A binder for this site on a helix-turn-helix DNA binding domain protein had to cover exposed aromatic and aliphatic side chains while accommodating the charged groups, mostly acidic, scattered among them. The starting design was a 73-residue minibinder that met this surface with two helices and several loops.

Target sequence: MRNTALLNEVMQFILDYPEAHSQGAWWNAERETSCYGMLTCYLMGHDLLPGYTTLVRDYDGYTVPARDMAAKLLGLNGHEADTLFHGGNTVDELQRMVADLVAGKPLGSATSYWQKTGH

Starting binder sequence: MSLSPEQRKDAAQLLREQFRAIADYLREKGLDANSDDLPGEEAEITEINARLKERYAKEGPNPPRYSRENFAA

All structures and binding effects described here were predicted by computation rather than measured. Each mutant was compared with the template, the best design up to that point, and only a superior mutant replaced it. Residues belong to the binder unless assigned to the target.

## Mutant 1

L38Q, in a loop, and I45Q, in helix 2, gave a mutant that was inferior by the score. Ile45 had rested on target Leu49 and Pro50, while Leu38 had grazed target Pro50 and Gly51. Polar amides probably suited this nonpolar patch poorly, although the mutant could not be placed reliably.

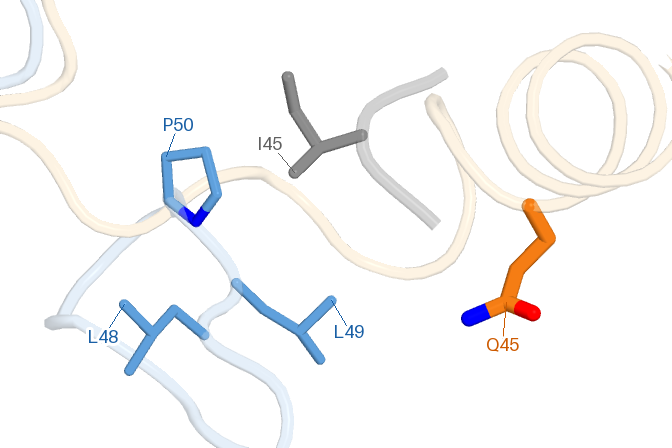
I45Q overlaid on the template's pose, with the old side chain gray, the new one orange, and target Leu48, Leu49 and Pro50 blue. The close-ups each come from a single predicted structure, whose polar contacts are dashed; only those that persist from model to model count as bonds in the text.

## Mutant 2

F19R, in helix 1, was far inferior by the score. Phe19 had lain against target Trp27, Glu32, Thr33, Ser34 and Leu48. No dependable pose emerged for the mutant, suggesting that a flexible cation could not replace the ring, even with an acid nearby.

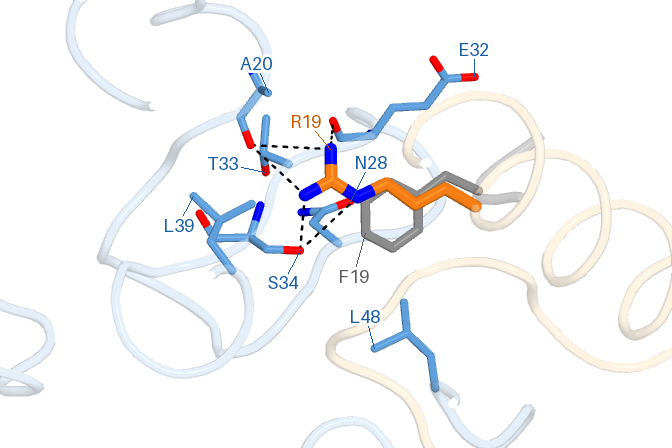
F19R among target Glu32, Thr33, Ser34 and Leu48.

## Mutant 3

Combining P5V and F19Y in helix 1 with K53Y in helix 2 proved inferior by the score. Pro5 had only brushed target Tyr17, but the other mutations added a hydroxyl to the closely packed Phe19 ring and removed the charge that paired with target Asp47. Either could have been costly, and the mutant's placement was uncertain.

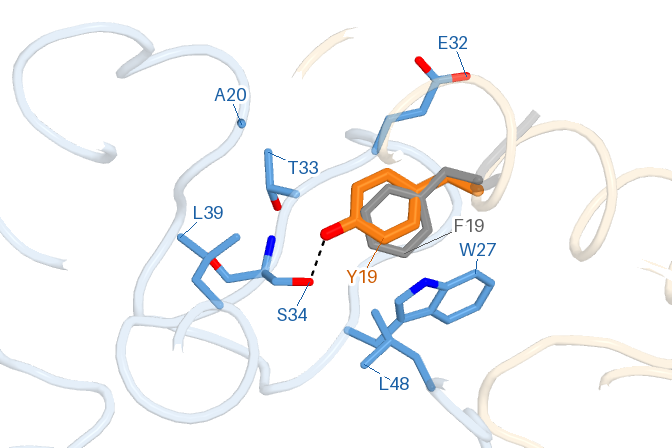
F19Y beside target Trp27, Glu32, Thr33 and Leu48.

## Mutant 4

Y66L, in the C-terminal loop, was superior by the score and entered the template. Tyr66 had leaned on target Met44, whereas Leu66 contacted target Glu9, Leu43 and Met44 and formed a main-chain hydrogen bond with that leucine. Neighbouring Arg65 also bonded to the backbone of target Tyr42. The smaller side chain may have let the loop settle closer.

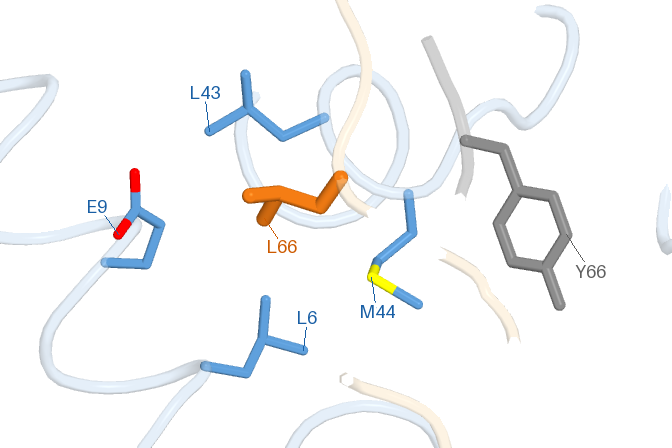
Y66L near target Glu9, Leu43 and Met44, with the old binder overlaid on the new pose.

## Mutant 5

By the score, A23L (helix 1), E42Y (helix 2) and S67T (C-terminal loop) were together far inferior. Position 23 exchanged target Trp27 for target Ala29 and Glu30. Glu42 had formed a salt bridge with target Arg57 and touched target Leu49 and Thr63, but Tyr42 found no stable partner, and Thr67 remained peripheral. No single mutation could be blamed.

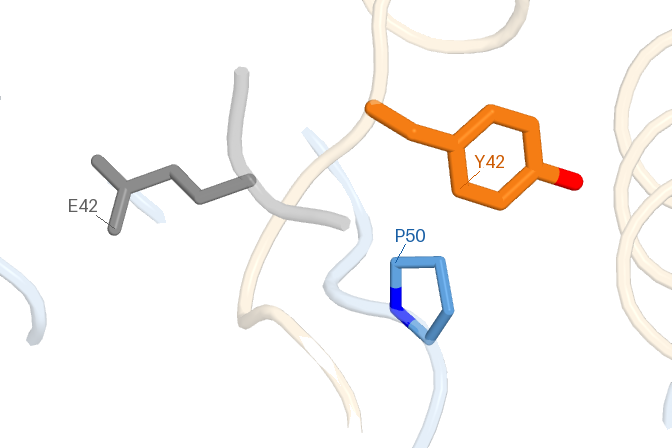
E42Y near target Pro50, with the old binder overlaid on the new pose.

## Mutant 6

The single helix 2 mutation T46V was far inferior by the score. Thr46 had hydrogen-bonded to target Arg57, which valine, similar in size but lacking the hydroxyl, scarcely reached. The backbone bond from Leu15 to target Tyr42 also disappeared. In this template, the threonine may have helped to position the binder as a whole.

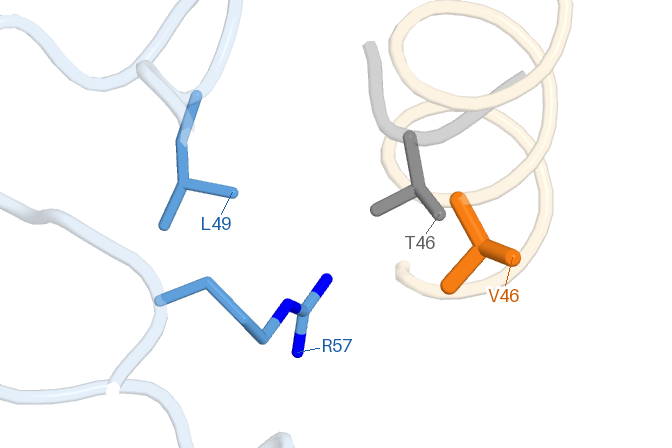
T46V beside target Leu49 and Arg57.

## Mutant 7

E42Y, K53R and S67T left the score essentially unchanged and were not retained. Tyr42 traded the salt bridge to target Arg57 for packing against target Leu49 and Leu55 and a hydrogen bond to the backbone of target Pro50. Arg53 preserved the ion pair with target Asp47, and Thr67 stayed marginal. Gains and losses apparently balanced.

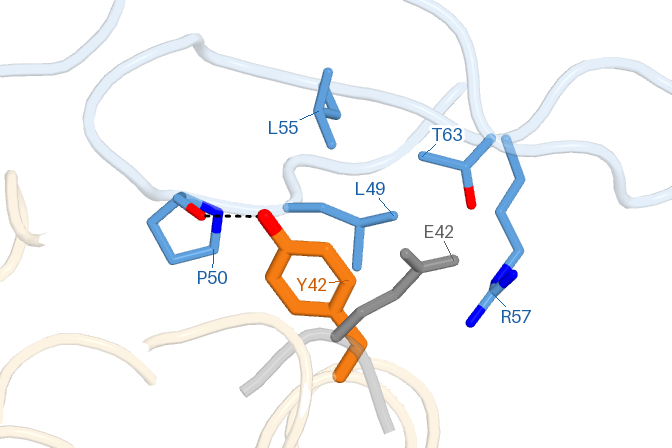
E42Y among target Leu49, Pro50, Leu55 and Arg57.

## Mutant 8

A mutant carrying A33P (central loop), N49Q (helix 2) and S67T was superior by the score and became the template. Pro33 lay against target Ala29, giving up alanine's contacts with target Trp27 and Tyr52. The longer Gln49 kept the hydrogen bond to the backbone of target Leu48 and added packing with target Asp47 and Leu48. Thr67 still only grazed target Met44. Loop stiffening or the amide's extra reach could have contributed.

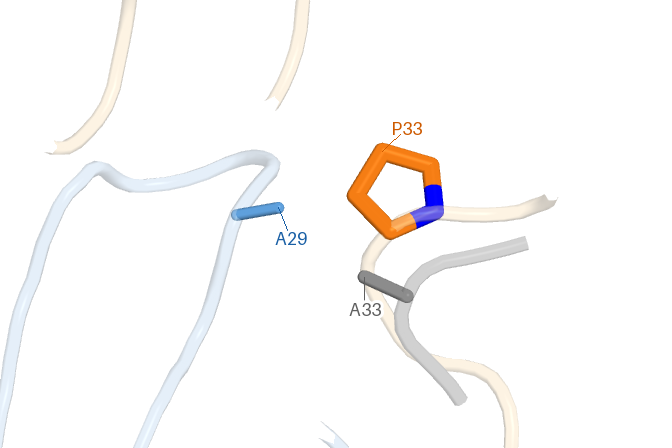
A33P beside target Ala29, with the old binder overlaid on the new pose.

## Mutant 9

The adjacent helix 2 mutations E42Y and A43E were inferior by the score. Tyr42 added contact with target Leu55 but lost a backbone hydrogen bond to target Arg57, which Glu43, like alanine before it, hardly touched. The new acid thus gained no salt bridge, though the contacts did not clearly explain the decline.

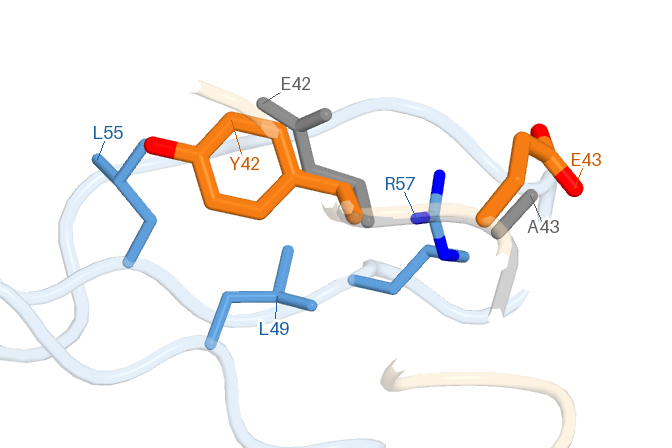
E42Y and A43E near target Leu49, Leu55 and Arg57.

## Mutant 10

T46V, K53R and the C-terminal A73P were jointly superior by the score, and all were kept. Val46 lost the hydrogen bond but now packed against target Asp47 and Arg57. Arg53 maintained the salt bridge to target Asp47, and Pro73 just reached target Asn3. The contrast with mutant 6 suggested that valine's effect depended on its neighbours, which now included Gln49 and Arg53.

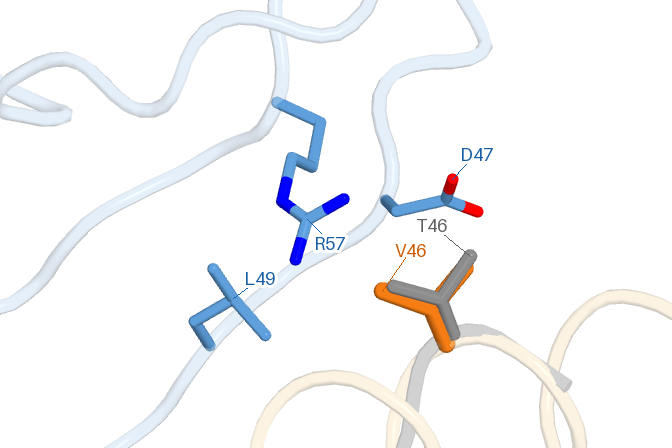
T46V beside target Asp47, Leu49 and Arg57.

## Mutant 11

Pairing P39E with E42Y in helix 2 yielded a design superior by the score, which became the template. Tyr42 covered target Leu49 and Leu55, where glutamate had met only the former, and position 39 had no stable contact before or after. Glu42 no longer bonded to target Arg57 in the preceding template, so replacing it may have cost less than earlier. An indirect effect of Glu39 remained possible.

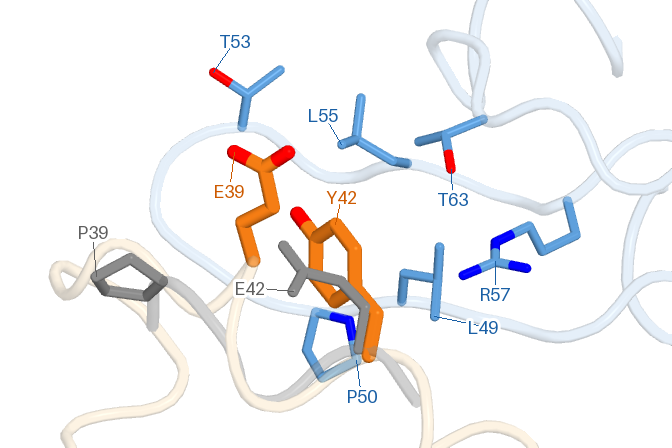
E42Y and P39E with target Leu49, Pro50, Leu55 and Arg57.

## Mutant 12

Near the N terminus, L3K, R8E and A11T were inferior by the score. Arg8 had formed salt bridges with target Glu9 and Asp16, whereas Glu8 placed a negative charge beside that aspartate. Lys3 largely withdrew from target Glu9, and Thr11 touched target Phe13 without alanine's backbone bond to target Tyr42. Charge reversal was a likely cause but was not tested alone.

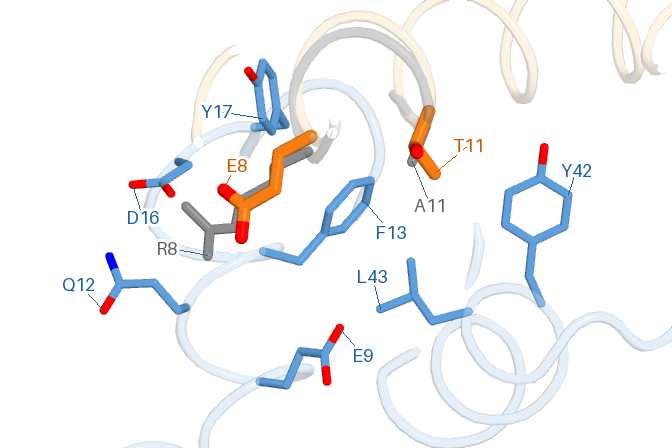
R8E and A11T among target Glu9, Phe13, Asp16 and Tyr42.

## Mutant 13

With A12V alone, the design was inferior by the score. In helix 1, Ala12 had fitted against target Phe13 and Tyr17. Valine kept both and reached target Ala20, but Leu14 lost target Tyr42 and Phe19 lost target Ala29. The branched side chain may have nudged the helix out of position.

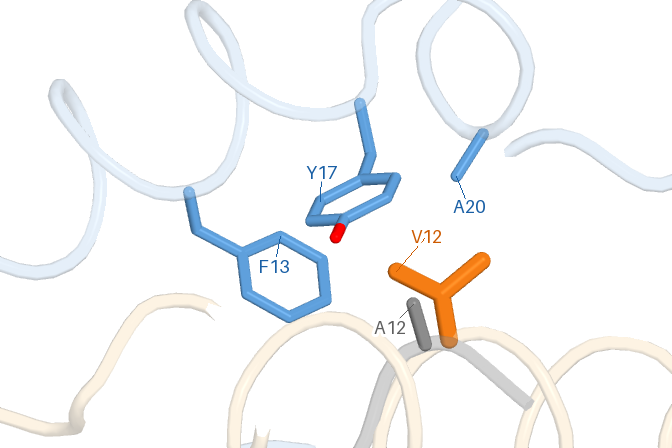
A12V against target Phe13, Tyr17 and Ala20.

## Mutant 14

P33V with V46D came out inferior by the score. Val33 added contacts with target Trp27 and Pro50. Asp46 formed a salt bridge with target Arg57 but also sat close to target Asp47, against which valine had packed. Repulsion between the carboxylates, or loss of proline's rigidity, may have outweighed the gains.

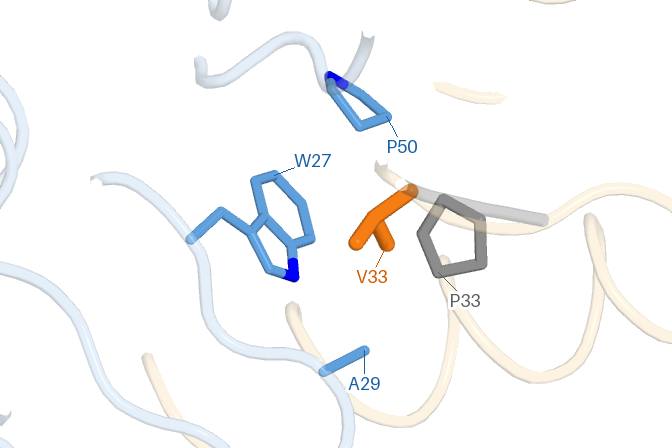
P33V near target Trp27, Ala29 and Pro50.

## Mutant 15

A23L and the loop mutation G60R were superior by the score and were carried forward. Ala23 had lacked a stable contact in this template, whereas Leu23 reached target Trp27, Ala29 and Glu32. Elsewhere on helix 1, Leu15, Gln18 and Ile22 gained packing. Position 60 remained unengaged, making leucine the more plausible contributor, although mutant 5 had shown that it did not ensure a gain.

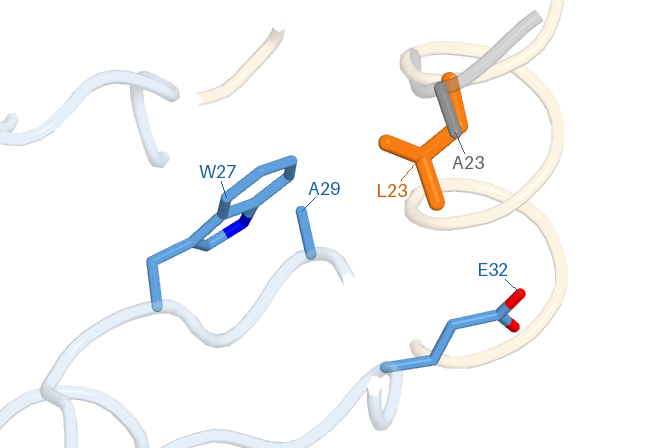
A23L against target Trp27, Ala29 and Glu32.

## Mutant 16

D36I (central loop) with A43Y was comparable to the template by the score and was not adopted. Asp36 had hydrogen-bonded to both the backbone and side chain of target Thr53. Ile36 instead leaned on target Tyr52, to which Ser35 gained a main-chain bond, perhaps compensating. Tyr43 only skimmed target Arg57.

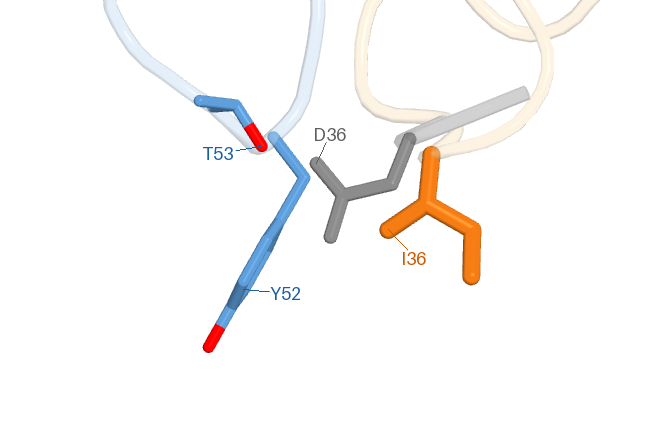
D36I beside target Tyr52 and Thr53.

## Mutant 17

The combination of M1R, I22L and D36F was inferior by the score. On helix 1, Ile22 had spanned target Trp27 and Pro50, but leucine merely brushed target Leu48. Phe36 exchanged target Thr53 for target Tyr52, and position 1 lost a faint contact with target Ala5. Because a similar exchange at position 36 was tolerated in mutant 16, I22L seemed the likelier liability.

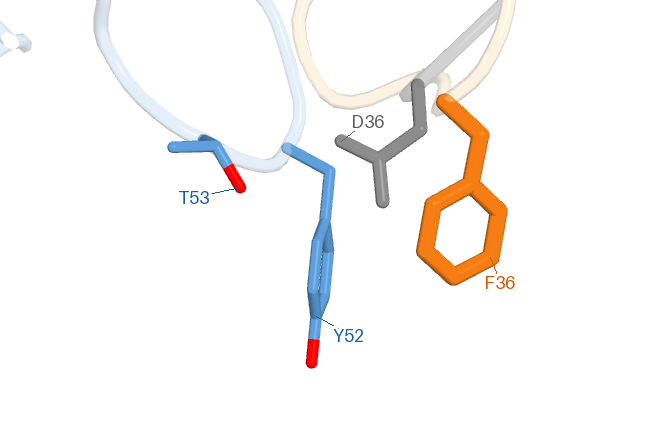
D36F beside target Tyr52 and Thr53.

## Mutant 18

S35F, in the central loop, made no appreciable difference to the score, and the template stood. Serine had lightly touched target Gly51 and Tyr52, and phenylalanine found no lasting partner. The ring probably faced solvent, although Ile22, Leu26 and Pro33 lost some packing.

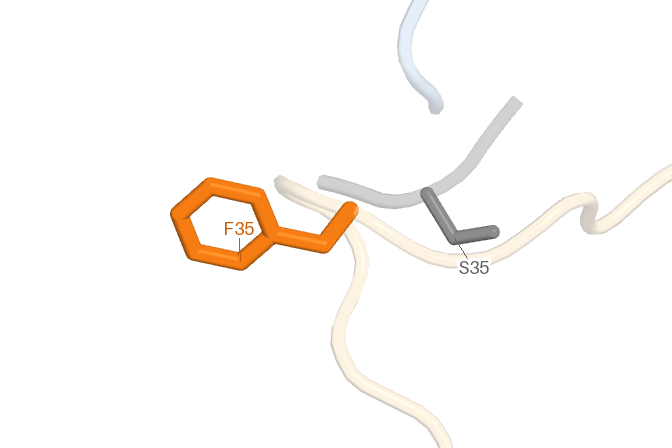
S35F, with no target residue near enough to be drawn.

## Mutant 19

F19L together with F71I (C-terminal loop) was far inferior by the score. Leu19 retained target Trp27 and Glu32 but lost target Thr33. Phe71 had bridged target Leu6, Glu9 and Met44, of which Ile71 kept only the methionine. The smaller aliphatic groups probably could not match the rings' broad faces, though their effects were not separated.

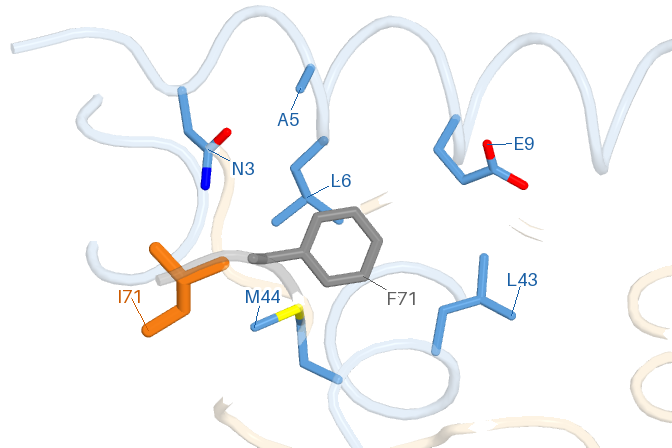
F71I near target Leu6, Glu9 and Met44.

## Final design and site preferences

Mutant 15 was the best design, far superior to the start by the score and with a confidently predicted interface. It carried A23L, A33P, P39E, E42Y, T46V, N49Q, K53R, G60R, Y66L, S67T and A73P.

Final binder sequence: MSLSPEQRKDAAQLLREQFRAILDYLREKGLDPNSDDLEGEYAEIVEIQARLRERYAKERPNPPRLTRENFAP

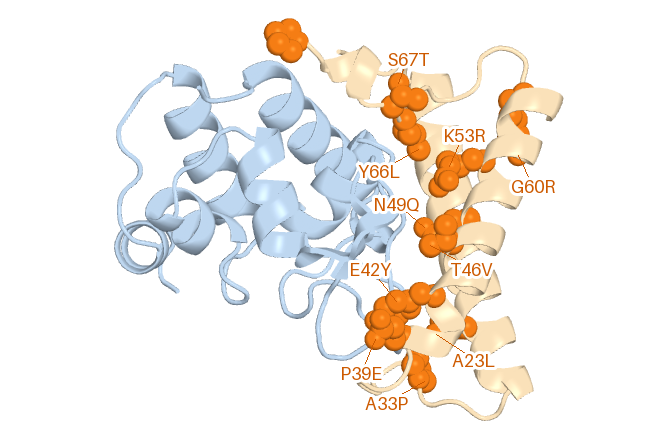
The final complex, with the target pale blue, the binder pale orange and side chains differing from the start as orange spheres.

On helix 1, the predictions favored cationic Arg8 against target Glu9 and Asp16, small Ala12 against target Phe13 and Tyr17, and nonpolar Phe19, Ile22 and Leu23 around target Trp27. On helix 2, they favored Tyr42 and Ile45 over target Leu49, Pro50 and Leu55, with Gln49 bonded to the target backbone and a cation at position 53 facing target Asp47. In the C-terminal loop, they preferred compact Leu66 beside target Leu43 and aromatic Phe71 across target Leu6, Glu9 and Met44. Many of these preferences came from combined mutations, and those at positions 23, 42 and 46 varied with the surrounding sequence.

The predictions disfavored arginine at position 19 and valine at position 12. They also disfavored combinations that placed acids beside the target's acids, made Leu38 and Ile45 polar, or removed the rings of Phe19 and Phe71.